# Fitting a nanobody to a site of mixed charge and exposed aromatics

Exposed aromatic rings, glutamates and lysines lie close together at this site on a peptidase A2 domain-containing protein from a marine sediment metagenome. A binder has to cover greasy surface without stranding the charged and backbone groups beside it. Every structure and binding effect described here is a computed prediction, not a measurement.

Target: MKFPYLTLPSITPLGKTIIDKVPILKIEFKEFYLNCMIDTGAHVSMMPAEFGVAIGLNIKRGEPLLITGIDNIAIPSYIHKVEFYVGKILCKIEVAFSEKFKFPYGLLGRRDFFDMFKIHFYQSEGFFELETY

Starting nanobody: QVQLVESGGGLVQAGGSLRLSCAASGATLSLNAMTWFRQAPGKEREFVAAVELIDGETTYLPSVKGRFTISRDNAKNTVYLQMSSLKPEDTAVYYCGGQRLPTRKTYTGADYWGQGTQVTVSS

Co-folded model of the target and the binder:
């Protein structure tokens, strides 16, 4: 299954705006969707708490997890099992939902998701591929 | 925390064209989509067009598809509605909307609204 790289703006340390190409997978759940970045740097997948509420989760009933970034600032999160389809393949993954995650997209990390697919990155060609094991 | 300001409305003859603009400011990185809605006197506000800010996908009200085009510029803080082949039934106040999560497959409203801009199409 072949998917495009999409462009997201970012700001360099010198304050310049740059355009980053990133591998984005759109996931669909009922009447909602969420664009998710494929993130090899993340261990656990992460999503905005607002999306979790929309798909019917009681966020704080999940297993608590503090996620610490490079700056050692911890953000609180709650783990839930989430099910979605990629094409015809049912994916079941654990996801950390956080009210402090303020982006309009999610992160698909290495746990669970990377065990389900061989991920082929063709960044210079502008696409990536998902292949089942 | 997001402010939306519409411009470009006015009076135009049937068959004419207008380009509406919506400038967004504030916490614009929290937006997932930008939309246009319209409201004619005595009618409910109806969806016109949307653009998703991450993947650029567009959605249109069927009655305007092929006549209206929603787009955004490279600044990413401004969305346009190019309206052509305008009809008297397109007369309405046009509102720019901003969508946060949760992102819906169908557009029934918005989380942020502009003040609106009047479009009047004379016969």

Numbering is sequential along each chain, not by an antibody scheme. Initially, CDR2 gathers E52, D55 and E57 around target K26, while CDR3 runs from target E50 past F32 and Y33 to E28. Each variant is made from the current lead and replaces it only if predicted to be better.

## 1. R100K+L101T

R100K+L101T is predicted to be harmless. Lysine keeps arginine's salt bridge to target E50. Threonine trades leucine's contacts with target L34, P48 and P104 for F32, and binder T103 loses its backbone hydrogen bond to target Y33. A new salt bridge from binder R104 to target E28 may compensate.

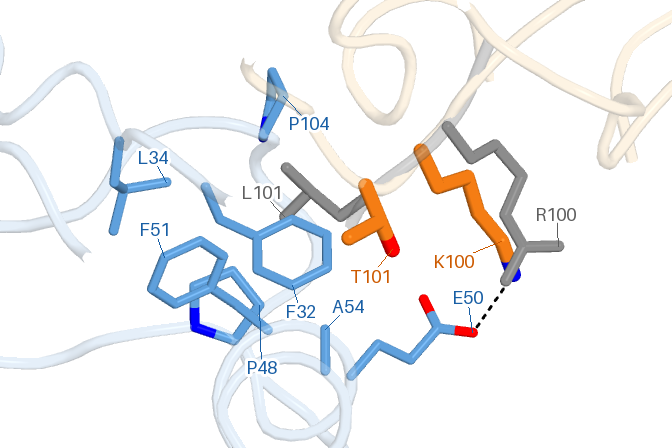
R100K+L101T near target F32, P48 and E50, with old side chains gray, new ones orange and target residues blue. The close-ups each come from a single predicted structure, whose polar contacts are dashed; some don't hold up in repeat predictions, and the text doesn't count them.

## 2. K105R

K105R is expected to make little difference. Arginine still pairs with target E28 and now lies against Y33, but it drops lysine's hydrogen bonds to the target backbone at K30 and E31 and approaches the like-charged K26. Gains and losses plausibly cancel.

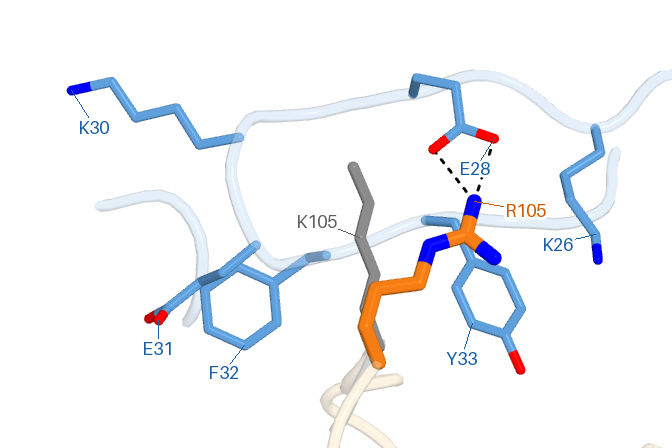
K105R beside target K26, E28, E31 and Y33.

## 3. L29I+R100K+K105F

Together, L29I+R100K+K105F are predicted to be harmless. Phenylalanine rests on target E31 but forfeits the E28 salt bridge and the backbone hydrogen bonds. CDR1 may make up the difference: I29 meets target F103, and binder N32 hydrogen-bonds to the backbone of target P104.

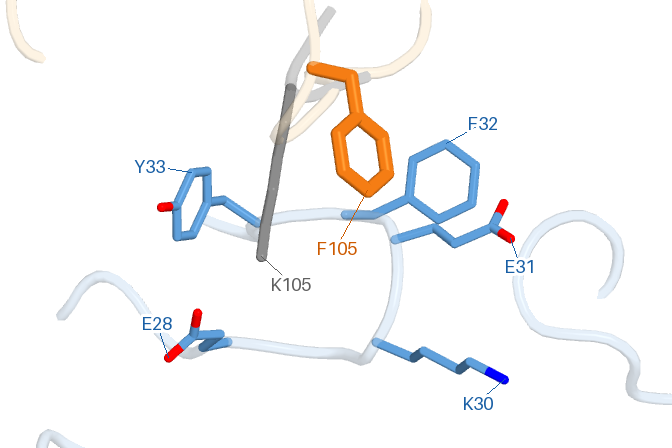
K105F with target E28, K30 and E31.

## 4. I54V+T103N

I54V+T103N is expected neither to help nor to hurt. The shorter valine keeps target N35 and P104 but no longer reaches L8 or Y105. Asparagine preserves the packing and backbone hydrogen bond with target Y33, a bond that requires no particular side chain.

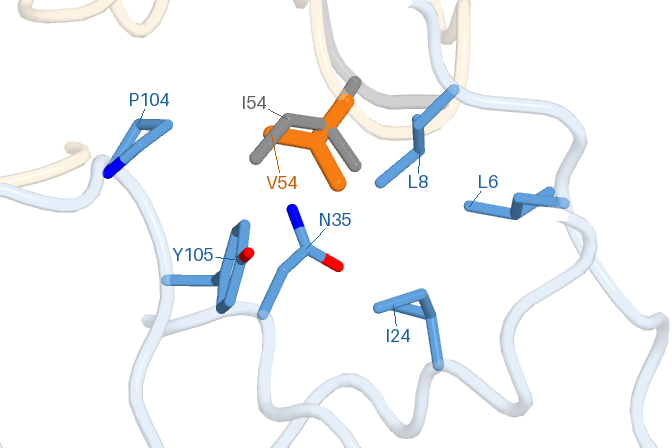
I54V among target L8, N35, P104 and Y105.

## 5. I54V+L101R

I54V+L101R is predicted to be harmful. No reliable complex emerges, so there are no new contacts to read. Since valine was tolerated in variant 4, suspicion falls on arginine, which puts a long, charged side chain where leucine met the nonpolar target residues L34, P48 and P104.

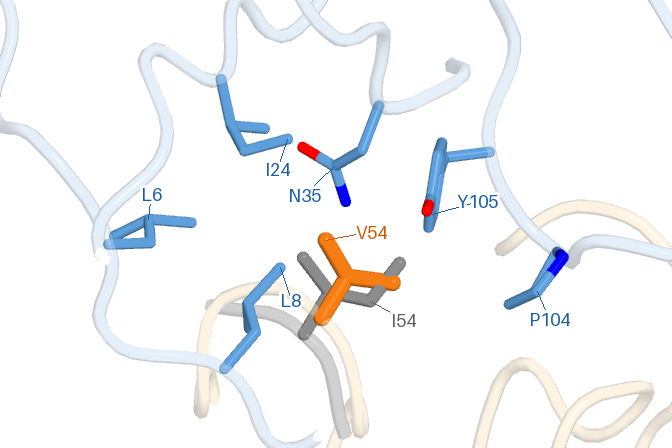
I54V with target L8, I24 and N35.

## 6. L101Q

On its own, L101Q is predicted to be harmless. Glutamine leaves leucine's hydrophobic patch and only grazes target E50 and A54, while binder P102 shifts onto target L34 and F51. The leucine seems dispensable, perhaps because its neighbor takes over some packing.

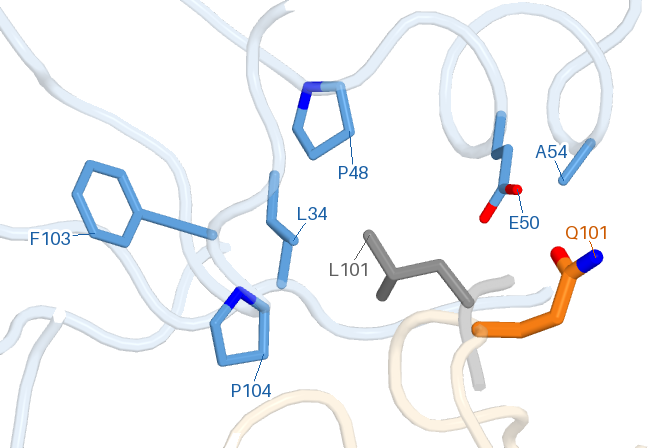
L101Q near target L34, P48, E50 and A54.

## 7. R100K+T103I

R100K+T103I is expected to help, and replaces the starting design as the current lead. Lysine holds the salt bridge to target E50, and isoleucine keeps the backbone bond and packing with Y33. Binder K105 also settles against that ring. A greasier side chain should suit the tyrosine face, but neither mutation is tested alone.

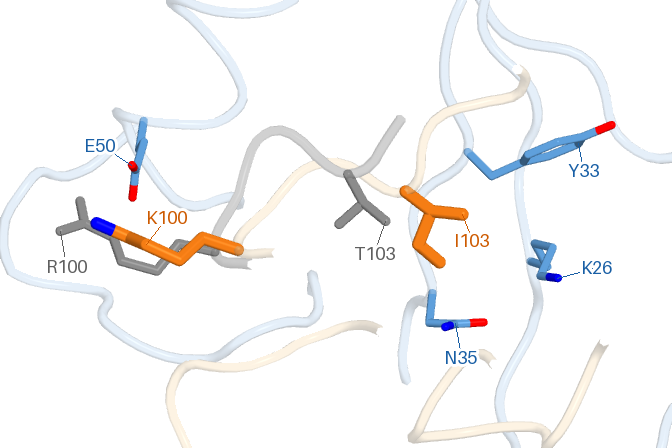
R100K+T103I with target Y33 and E50.

## 8. L101T+P102Y

L101T+P102Y is predicted to be harmless, and is not kept. Threonine stays on target P48 and exchanges contact with target P104 for a hydrogen bond to E50. Tyrosine covers the same target residues as proline did: F32, F51 and A54.

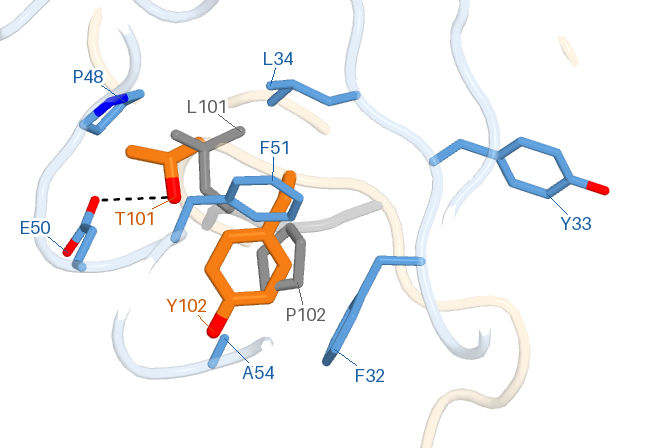
L101T+P102Y beside target F32, P48, E50 and F51.

## 9. S30W+P102Y

S30W+P102Y is expected to hurt. In CDR1, tryptophan reaches target K102, F103 and P104, where serine had no lasting contact. However, binder L101 loses target P104, and binder I103 stops packing against target Y33. The added bulk may unsettle CDR3 in this background.

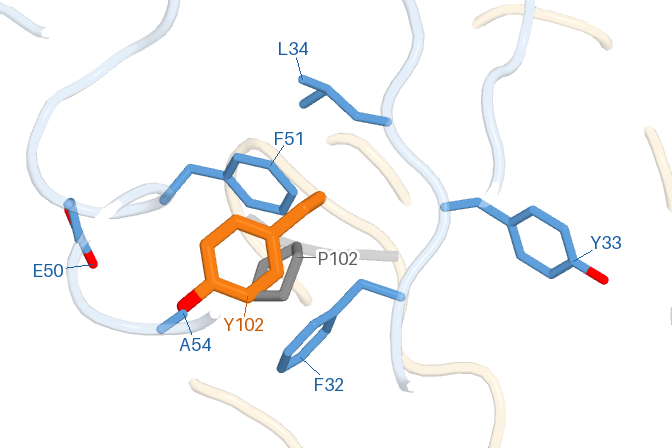
P102Y with target F32, F51 and A54.

## 10. L29I+E52K

L29I+E52K is predicted to be very harmful, and the nanobody can no longer be placed with confidence. L29I was tolerated in variant 3, making the charge reversal the likelier cause. Binder E52 forms a salt bridge with target K26, which a lysine would be expected to repel.

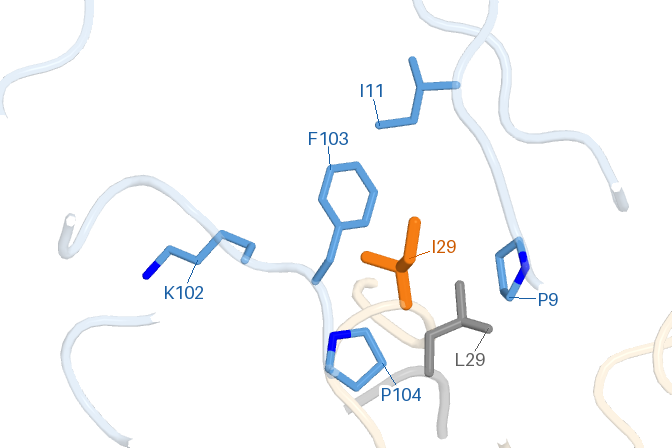
L29I near target I11, F103 and P104.

## 11. R104L+K105D

R104L+K105D is expected to hurt badly, with no dependable model of the complex. In the current lead, R104 lies on target F32 and K105 pairs with target E28. Aspartate would face both E28 and E31 on the target, so repulsion is a reasonable inference, though R104L may contribute.

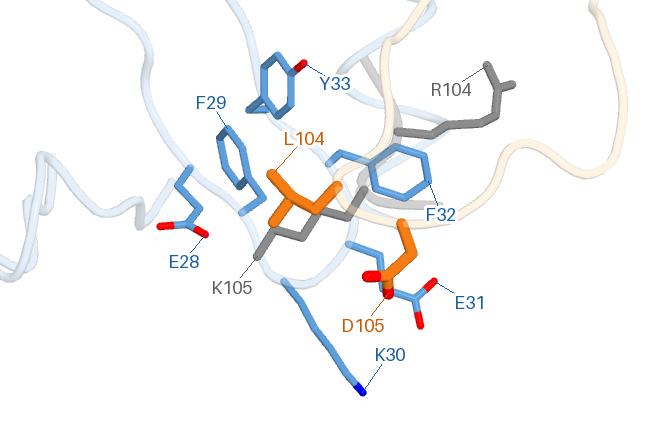
R104L+K105D with target E28, E31 and F32.

## 12. I54F+D55W+K105F

The combination I54F+D55W+K105F is predicted to be very harmful. The CDR2 aromatics spread over target L6, L8 and I24, but target K26 loses its salt bridges to binder positions 52 and 55, and F105 finds no stable partner. As K105F was tolerated in variant 3, crowding in CDR2 may be what tips the balance.

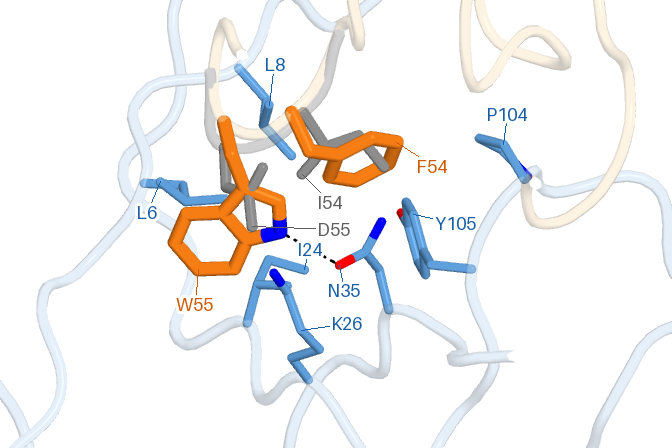
I54F+D55W among target L6, L8, I24 and K26.

## 13. S30W+E57V+R104P

S30W+E57V+R104P is predicted to be helpful and becomes the current lead. Tryptophan gains contact with target K102. Valine, like the glutamate it replaces, only brushes target K26, and proline sits more lightly on target F32 than arginine did. Proline might stiffen CDR3, but the contacts do not clearly explain the gain.

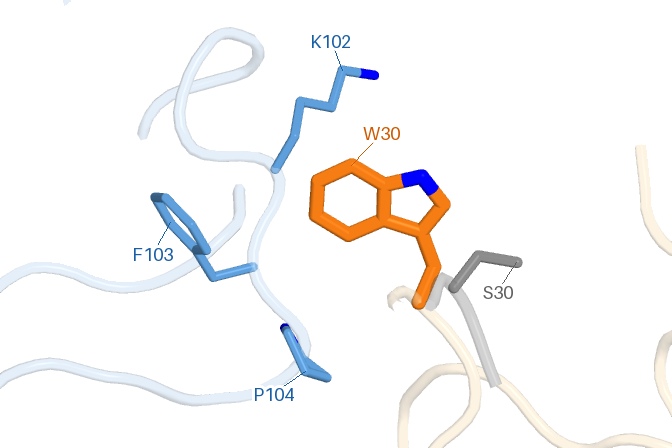
S30W beside target K102, F103 and P104.

## 14. L101T+P102Y

Made on this lead, L101T+P102Y is expected to help, and is carried forward. Threonine again hydrogen-bonds to target E50, and tyrosine again covers F32, F51 and A54. This time binder N32 also gains a hydrogen bond to target N35. The pair was neutral in variant 8, so its value appears to depend on the mutations acquired since.

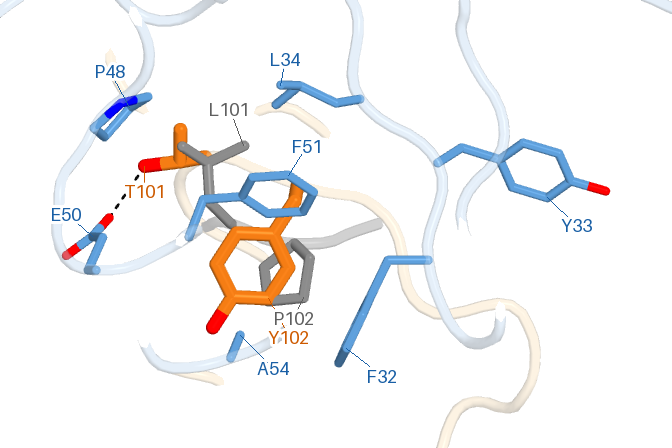
L101T+P102Y with target F32, E50, F51 and A54.

## 15. K100Y+I103K

K100Y+I103K is expected to hurt severely. Tyrosine abandons the salt bridge to target E50 and only skims target K102 and P104, while binder N32 loses its bond to target N35. Lysine at 103 keeps both kinds of contact with target Y33. The lost ion pair is the clearest suspect, though the new charge may also cost something.

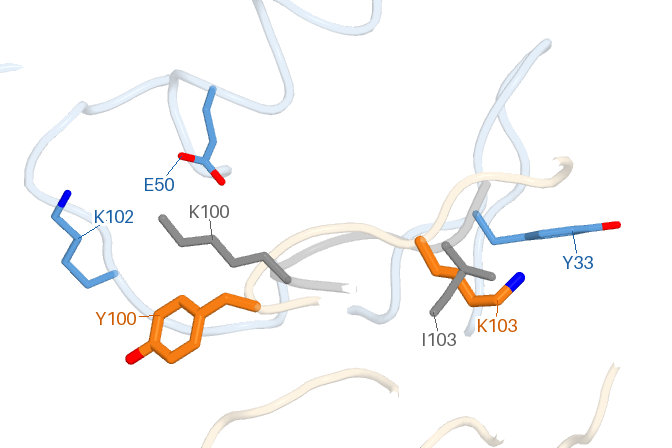
K100Y+I103K near target Y33, E50 and K102.

## 16. D55P

D55P is predicted to be helpful and joins the current lead. Proline gives up a salt bridge to target K26 and scarcely reaches L6. Binder L53, however, now lies against target L6 and L8, as binder I54 leaves target N35. Proline probably acts by reshaping CDR2, bringing a neighbor onto hydrophobic surface.

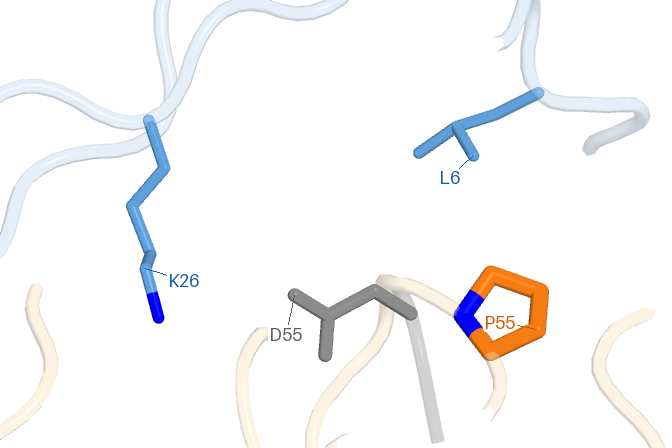
D55P with target L6 and K26.

## The resulting design

The best design carries S30W+D55P+E57V+R100K+L101T+P102Y+T103I+R104P. It is predicted to be far better than the start, with a confidently modelled interface. In this model, binder W30 sits against target L8, I24, P104 and Y105 instead of K102, so its exact placement deserves caution.

Final sequence: QVQLVESGGGLVQAGGSLRLSCAASGATLWLNAMTWFRQAPGKEREFVAAVELIPGVTTYLPSVKGRFTISRDNAKNTVYLQMSSLKPEDTAVYYCGGQKTYIPKTYTGADYWGQGTQVTVSS

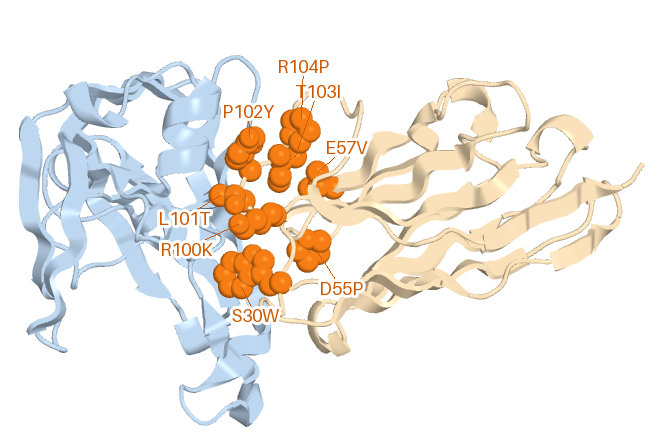
The final complex, with the target pale blue, the binder pale orange and the changed side chains as orange spheres.

## What this target wants

The predictions favor hydrophobic packing framed by complementary charges. On the binder, that means an acid at 52 for target K26, a positive residue at 100 for target E50, and lysine at 105 for target E28 and the nearby backbone, although 105 tolerates some substitution.

Within CDR3, they favor isoleucine at 103 against target Y33 with the backbone hydrogen bond intact. In a background containing W30, V57 and proline at 104, they also favor threonine at 101 for target E50 together with tyrosine at 102 over target F32, F51 and A54. In CDR2, proline at 55, with L53 on target L6 and L8, is preferred to an extra salt bridge.

They disfavor variants that reverse the charge at 52 or 105, put arginine at 101, shift the positive charge from 100 to 103, or load 54, 55 and 105 with aromatics. Each warning comes from combined mutations, so blame on any single residue remains an inference.